# Substitutions in a minibinder against an alkylhydroperoxidase

The surface covered by this 71-residue minibinder lay across helices and adjoining loops of an alkylhydroperoxidase from Pseudomonadota, where nonpolar side chains mingled with polar ones. No experimental measurements were involved: all structures and binding effects were computational predictions.

Target sequence: MTILQIITPEEASGKTADLYQEIEGAFGRVPAVLQVYGSSPALLAQQWEGIQYYRHHPRLGAALLATIRMLISQANHCDYCVGFNEAMLINHLGQSAEAVAATKRDPGSAPLSDRDRAMLLLVLKAVKTPVLLTREDVETVLTHGWTESDVLDAVVHGARNQMADVIINAFKVERDF

Starting binder sequence: RVTFNGDEEKTDDFYWPLFFLFLKYLPPGSEGLGPEEKERRRQETVRRTQKYFPEASAEDIRAALLEMMAR

Modelled complex:
Amino acid sequence: MTILQIITPEEASGKTADLYQEIEGAFGRVPAVLQVYGSSPALLAQQWEGIQYYRHHPRLGAALLATIRMLISQANHCDYCVGFNEAMLINHLGQSAEAVAATKRDPGSAPLSDRDRAMLLLVLKAVKTPVLLTREDVETVLTHGWTESDVLDAVVHGARNQMADVIINAFKVERDF
Amino acid sequence: RVTFNGDEEKTDDFYWPLFFLFLKYLPPGSEGLGPEEKERRRQETVRRTQKYFPEASAEDIRAALLEMMAR
């Protein structure tokens, strides 16, 4: 018995089926973290559109985004998301397991450019302690060549991952990898 | 050719489905599989990846998969 009844790709009809087909075409399968939205096709569409925005983002690179997700999910105790992003950093993006472990202990050690690392640290502050973020924090990141919209996009990515951690933990979405 | 998240070295269309299928069939923690079972899973991973990206050769997909596994 599951906490939430999840519509599988085999069961899906209508707009949910259309969206699952798009996701499968892009990812080769429909991840469980998207299937949890299947009974609400409007919410599924919003999640999918958001994923597409970030995977094609012209300035926020895959390693930076995966590191943001991994560290926020670690703070939120979402083992599903930590494991997924660890595998992405190691197996897809070529970081060593040792470097990823070091990043989890100390975000300042992330094997990213100075520019990407500055953004990482800003996002962690913004999402973990939002009330404490200052204009000076943002200005520091801008000196590395990021724009104001890049800062917003990166922080929103971290905040969306926090929402995903809540959903995964609340509904006990099982690891499908 | 457009890279995923701006990474030009990852410009092949099949890298995302390959990664998701790699996680399904050969996840971290599967190192203890016997060589025959591991090869069966590699073949299935390549087959399914190519199903969604038929213009990519099985050889190219397999090479990328072996690179992922080597990490």

Each round modified the current lead, initially the starting binder, and was compared with it.

## 1. Phe4Val

Binder loop residue Phe4, which had no persistent target contact, became valine. The variant ranked about level with the current lead and was not kept. Val4 also lacked steady contacts, suggesting that this position contributed little directly, although the binding pose shifted.

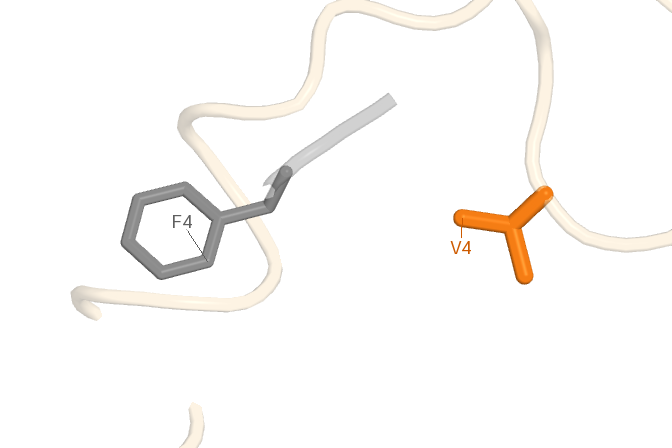
Phe4Val, with the earlier binder superimposed on the new pose, the old side chain gray and the new orange; no target residue (blue in close-ups) was near enough to draw. Only one of the repeated predictions is pictured each time, with dashes for its possible hydrogen bonds; only those that persist from model to model count as bonds in the text.

## 2. Tyr52Gln

Glutamine replaced Tyr52 in binder helix 2, which had hydrogen-bonded to target Glu24 and rested against Glu24, Gly25 and Gly28. This design ranked lower and was dropped. Gln52 made only a hydrogen bond to the Glu24 backbone. Target Gly28 gained contact with binder Pro17 but lost Leu21 and its hydrogen bond from Arg48. The flat ring probably helped seat the binder against these glycines.

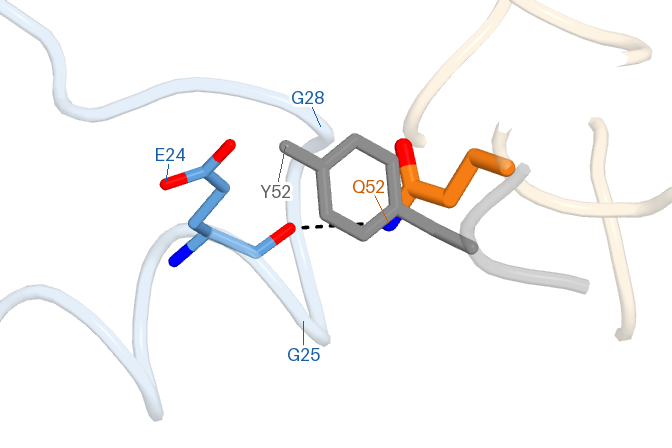
Tyr52Gln beside target Glu24, Gly25 and Gly28.

## 3. Phe19Val and Pro27Trp

Phe19 in binder helix 1, which contacted target Phe84, Ala87, Met88 and His92, became valine. Binder loop residue Pro27, which touched target Phe177, became tryptophan. The pair came out far behind in the prediction and was discarded. No reliable pose emerged. Valine may have underfilled the nonpolar patch, or tryptophan may have disturbed the loop; the effects were not separated.

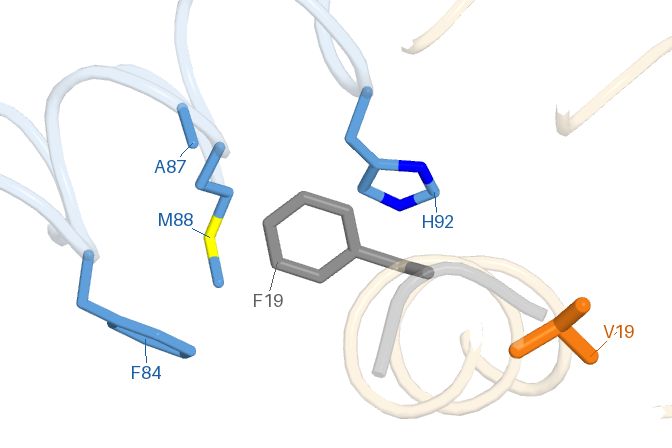
Phe19Val, superimposed on the earlier pose, with target Phe84, Ala87, Met88 and His92.

## 4. Leu23Met

Leu23 in binder helix 1 lay against target Phe84 and Phe177 and was changed to methionine. The ranking was essentially unchanged, and leucine stayed. Met23 kept both contacts and also reached target Ala87, suggesting that a similarly sized hydrophobic side chain could serve equally well.

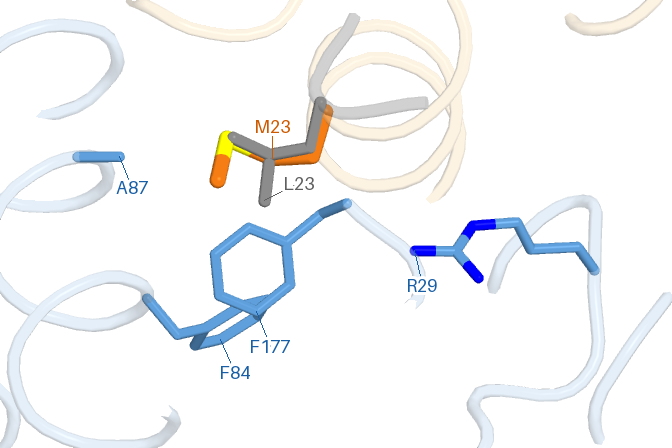
Leu23Met with target Arg29, Phe84, Ala87 and Phe177.

## 5. Leu23Ala

The same leucine, beside target Phe84 and Phe177, was next replaced by alanine. The variant ranked far lower and was not retained. It could not be placed confidently on the target. Unlike leucine or methionine, alanine was probably too short to cover the two aromatic rings.

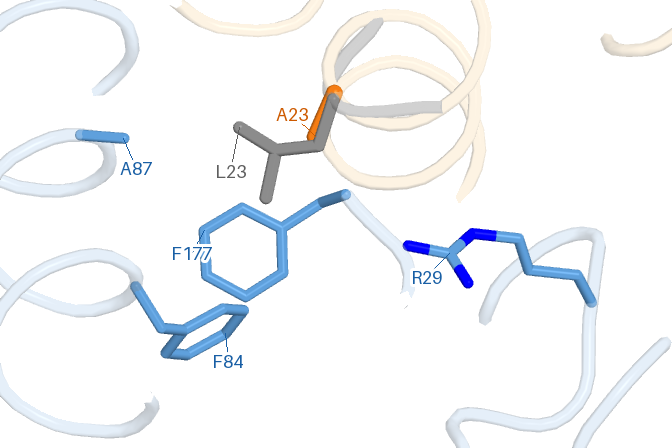
Leu23Ala, overlaid on the earlier pose, with target Arg29, Phe84, Ala87 and Phe177.

## 6. Met68Arg

Arginine replaced Met68 in binder helix 3, which leaned on target Asn91 and hydrogen-bonded to it through its own backbone. In the prediction this came out behind, so methionine remained. Arg68 only grazed target Asn91 and His92, and the hydrogen bond disappeared. A charged side chain may have been unable to settle where the nonpolar one had.

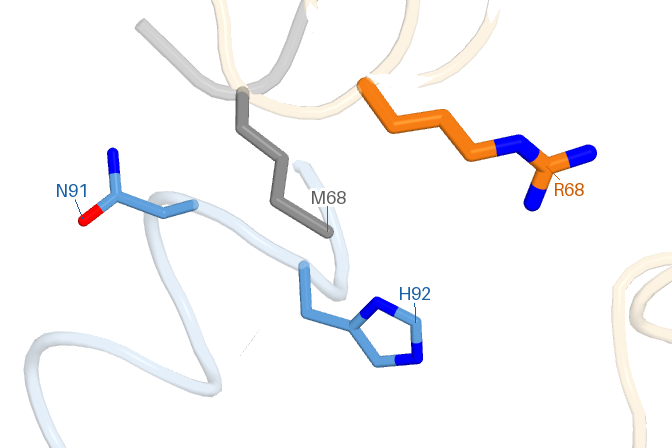
Met68Arg near target Asn91 and His92.

## 7. Phe19Asn and Leu21Phe

In binder helix 1, asparagine replaced Phe19, the partner of target Phe84, Ala87, Met88 and His92, while phenylalanine replaced Leu21, which touched target Gly28. The result ranked far lower and was set aside. Its binding pose was uncertain. Either a small amide on a hydrophobic patch or added bulk near Gly28 could have been responsible.

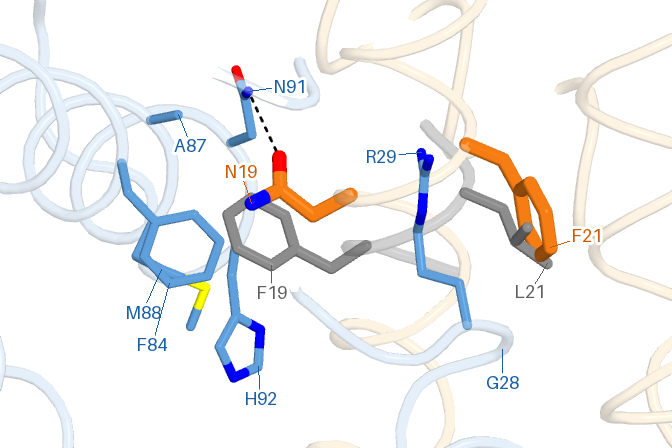
Phe19Asn and Leu21Phe with target residues including Gly28, Phe84, Met88 and His92.

## 8. Met68Gln

Binder Met68, the neighbor of target Asn91, was changed to glutamine. This substitution came out far behind in the prediction and was dropped. No dependable pose was found. Since glutamine approaches methionine in length, polarity seemed a likelier cause than size.

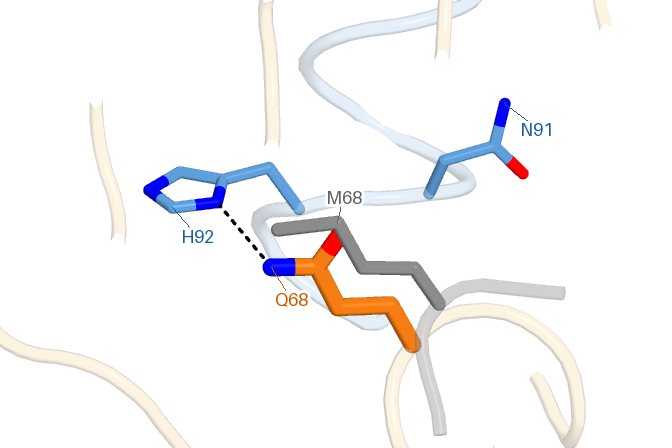
Met68Gln beside target Asn91 and His92.

## 9. Met68His

Histidine was then tried in place of binder Met68, again next to target Asn91. It ranked far lower, leaving the current lead unchanged. The binder's placement was again unresolved. Together, the three replacements suggested that a flexible, nonpolar side chain helped position helix 3 for its backbone hydrogen bond.

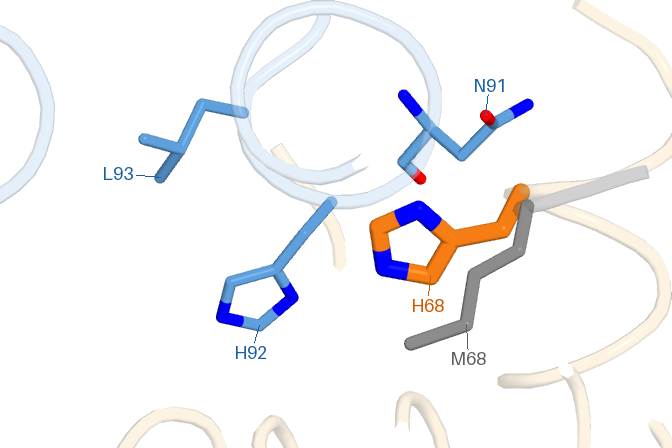
Met68His, superimposed on the earlier pose, with target Asn91, His92 and Leu93.

## 10. Trp16Glu

Trp16 in binder helix 1, which contacted target Phe27, Arg55 and Met88, became glutamate. The variant ranked higher and became the current lead. Glu16 gave up Met88, still touched Phe27 and formed a salt bridge with Arg55. The pose shifted: binder Asp13 also paired with target Arg55 and hydrogen-bonded to target His56, which binder Glu9 now touched. Matching the arginine's positive charge apparently outweighed the loss of the large ring.

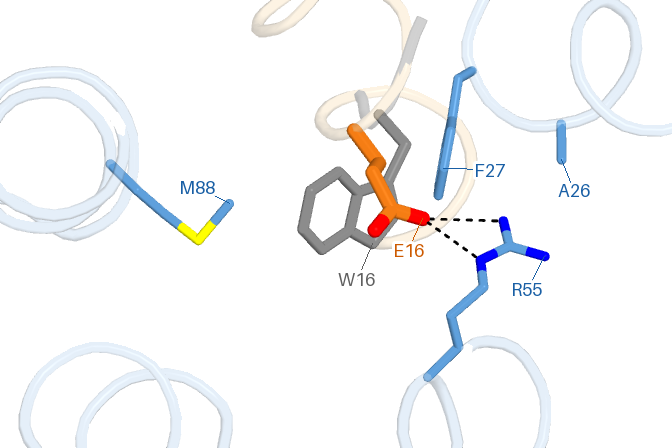
Trp16Glu with target Ala26, Phe27, Arg55 and Met88.

## 11. Gln50Arg

Gln50 in binder helix 2, which made no lasting target contact, became arginine. The two designs ranked about equally, and glutamine was kept. Arg50 likewise did not engage the target, which probably explained the tolerance. Binder Phe20 lost contact with target Arg29 at no evident cost.

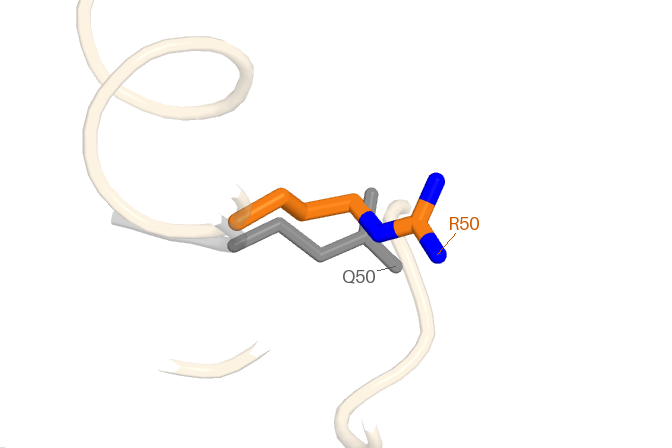
Gln50Arg, with no target residue near enough to draw.

## 12. Pro17Gln

Glutamine replaced Pro17 in binder helix 1, which had touched only target Phe27. This design came out far ahead in the prediction and took over as the current lead. Gln17 hydrogen-bonded to the backbone of target Gly25 and Ala26 and lay along Ala26, Phe27 and Gly28. Contacts from binder Phe20 to target Arg29 and from binder Tyr52 to target Gly28 were lost. The gain probably arose because the amide, unlike proline, could donate hydrogen bonds to exposed backbone at the end of a target helix. Removing proline may also have steadied the binder's helix.

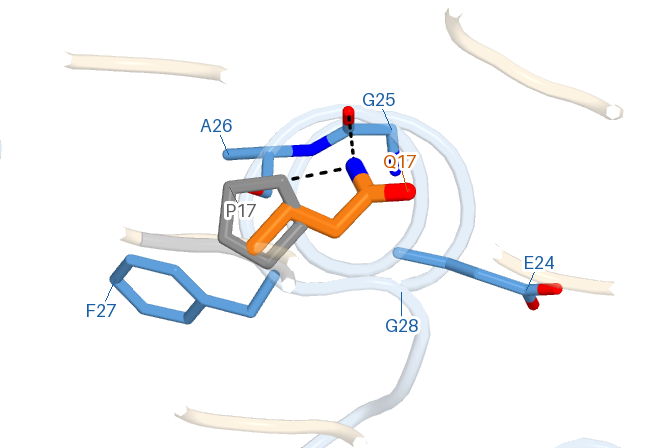
Pro17Gln alongside target Glu24 through Gly28.

## 13. Gln17Val and Phe19Asn

Binder Gln17, bonded to the backbone of target Gly25 and Ala26, became valine, and binder Phe19, on the patch around target Phe84, became asparagine. The combination ranked far lower and was discarded. Val17 touched only target Phe27, while Asn19 contacted and hydrogen-bonded to target Asn91. Despite some new contacts elsewhere, binder Phe20 left target Pro31, binder Leu23 left target Phe84, and binder Met68 lost its hydrogen bond. Missing backbone bonds and reduced hydrophobic burial may both have contributed.

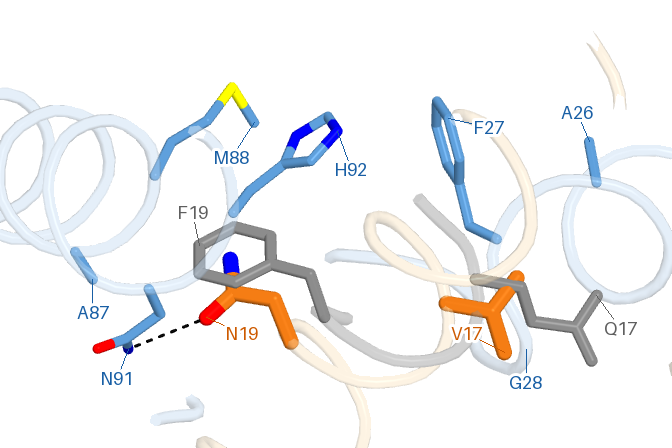
Gln17Val and Phe19Asn with target residues including Ala26, Phe27, Met88 and Asn91.

## 14. Lys24Tyr and Arg42Ile

Tyrosine replaced Lys24 in binder helix 1, which rested against target Arg29, and isoleucine replaced Arg42 in binder helix 2, which had no stable target contact. The pair ranked higher and was carried forward. Tyr24 stayed against Arg29, while Ile42 remained unengaged. Binder Arg71 exchanged a hydrogen bond to the backbone of target Gly94 for bonds to that of Asn91 and His92, and binder Arg48 lost a salt bridge with target Glu24. Removing a positive charge beside Arg29 may have helped, but neither substitution was tested alone.

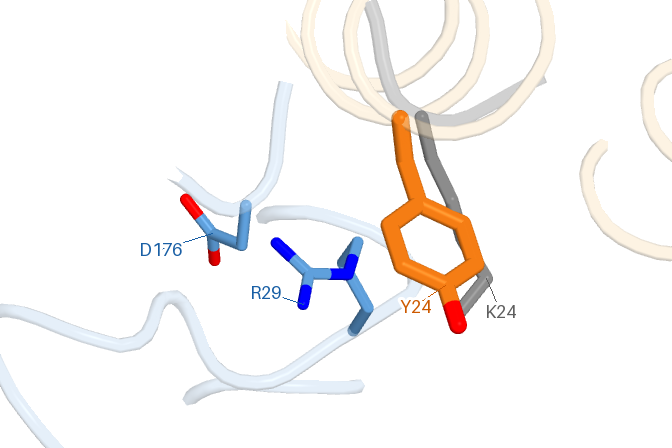
Lys24Tyr with target Arg29 and Asp176.

## 15. Gln17Val and Phe20Leu

Binder Gln17, the hydrogen-bonding partner of target Gly25 and Ala26, again became valine. Phe20 in the same helix, which touched target Phe27, Pro31 and Phe84, became leucine. The prediction placed this variant far behind, and it was not kept. It had no trustworthy pose. Valine's lack of a side-chain donor and leucine's smaller surface were both plausible causes.

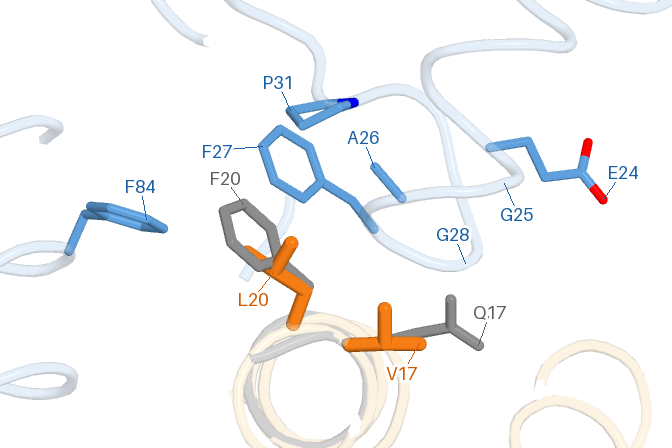
Gln17Val and Phe20Leu, overlaid on the earlier pose, with target Glu24 through Gly28, Pro31 and Phe84.

## 16. Glu9His and Gln17His

Histidines replaced two residues of binder helix 1: Glu9, which touched target His56, and Gln17, which engaged target Gly25 through Gly28. The variant came out about even and was not adopted. His9 still touched His56, and His17 preserved glutamine's contacts while adding a hydrogen bond to the Gly28 backbone. Histidine thus appeared able to fill glutamine's role, although the two substitutions could have offset each other.

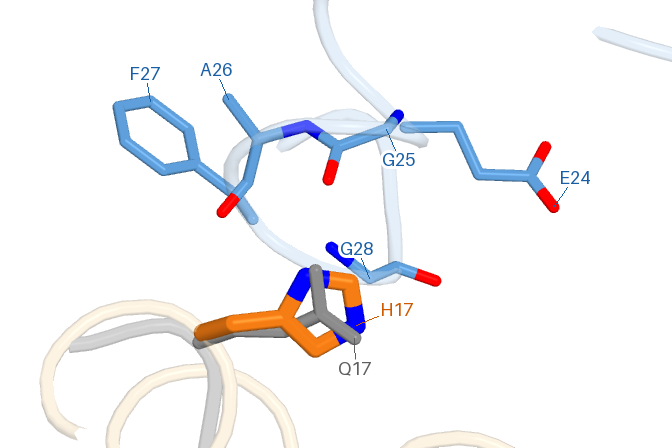
Gln17His alongside target Glu24 through Gly28.

## The final design and the target's preferences

The best design came from round 14. It carried Trp16Glu, Pro17Gln, Lys24Tyr and Arg42Ile, ranked far higher than the starting binder and had a confidently predicted interface.

Final binder sequence: RVTFNGDEEKTDDFYEQLFFLFLYYLPPGSEGLGPEEKERRIQETVRRTQKYFPEASAEDIRAALLEMMAR

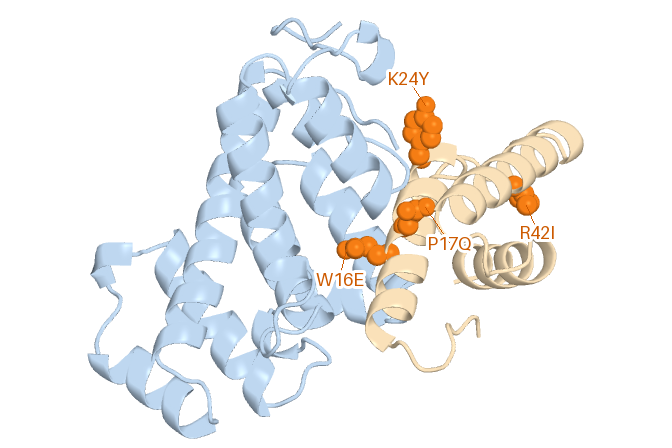
The final complex, with the target pale blue, the binder pale orange and side chains differing from the start as orange spheres.

The predictions favored a hydrophobic center on binder helix 1, with Phe19, Phe20 and leucine or methionine at position 23 gathered around target Phe84. Alanine at 23 ranked far lower, as did every variant replacing Phe19 or Phe20, though those always carried a second substitution.

Around this center, they favored an acidic side chain at binder position 16, facing target Arg55, and a hydrogen-bond donor at 17, glutamine or possibly histidine, for the backbone of target Gly25 and Ala26. Binder Tyr24 beside target Arg29 was favored only as part of a pair. On the supporting helices, the predictions preferred tyrosine over glutamine at 52, and methionine over charged or polar residues at 68. Substitutions at binder positions 4 and 50, outside the interface, made little difference.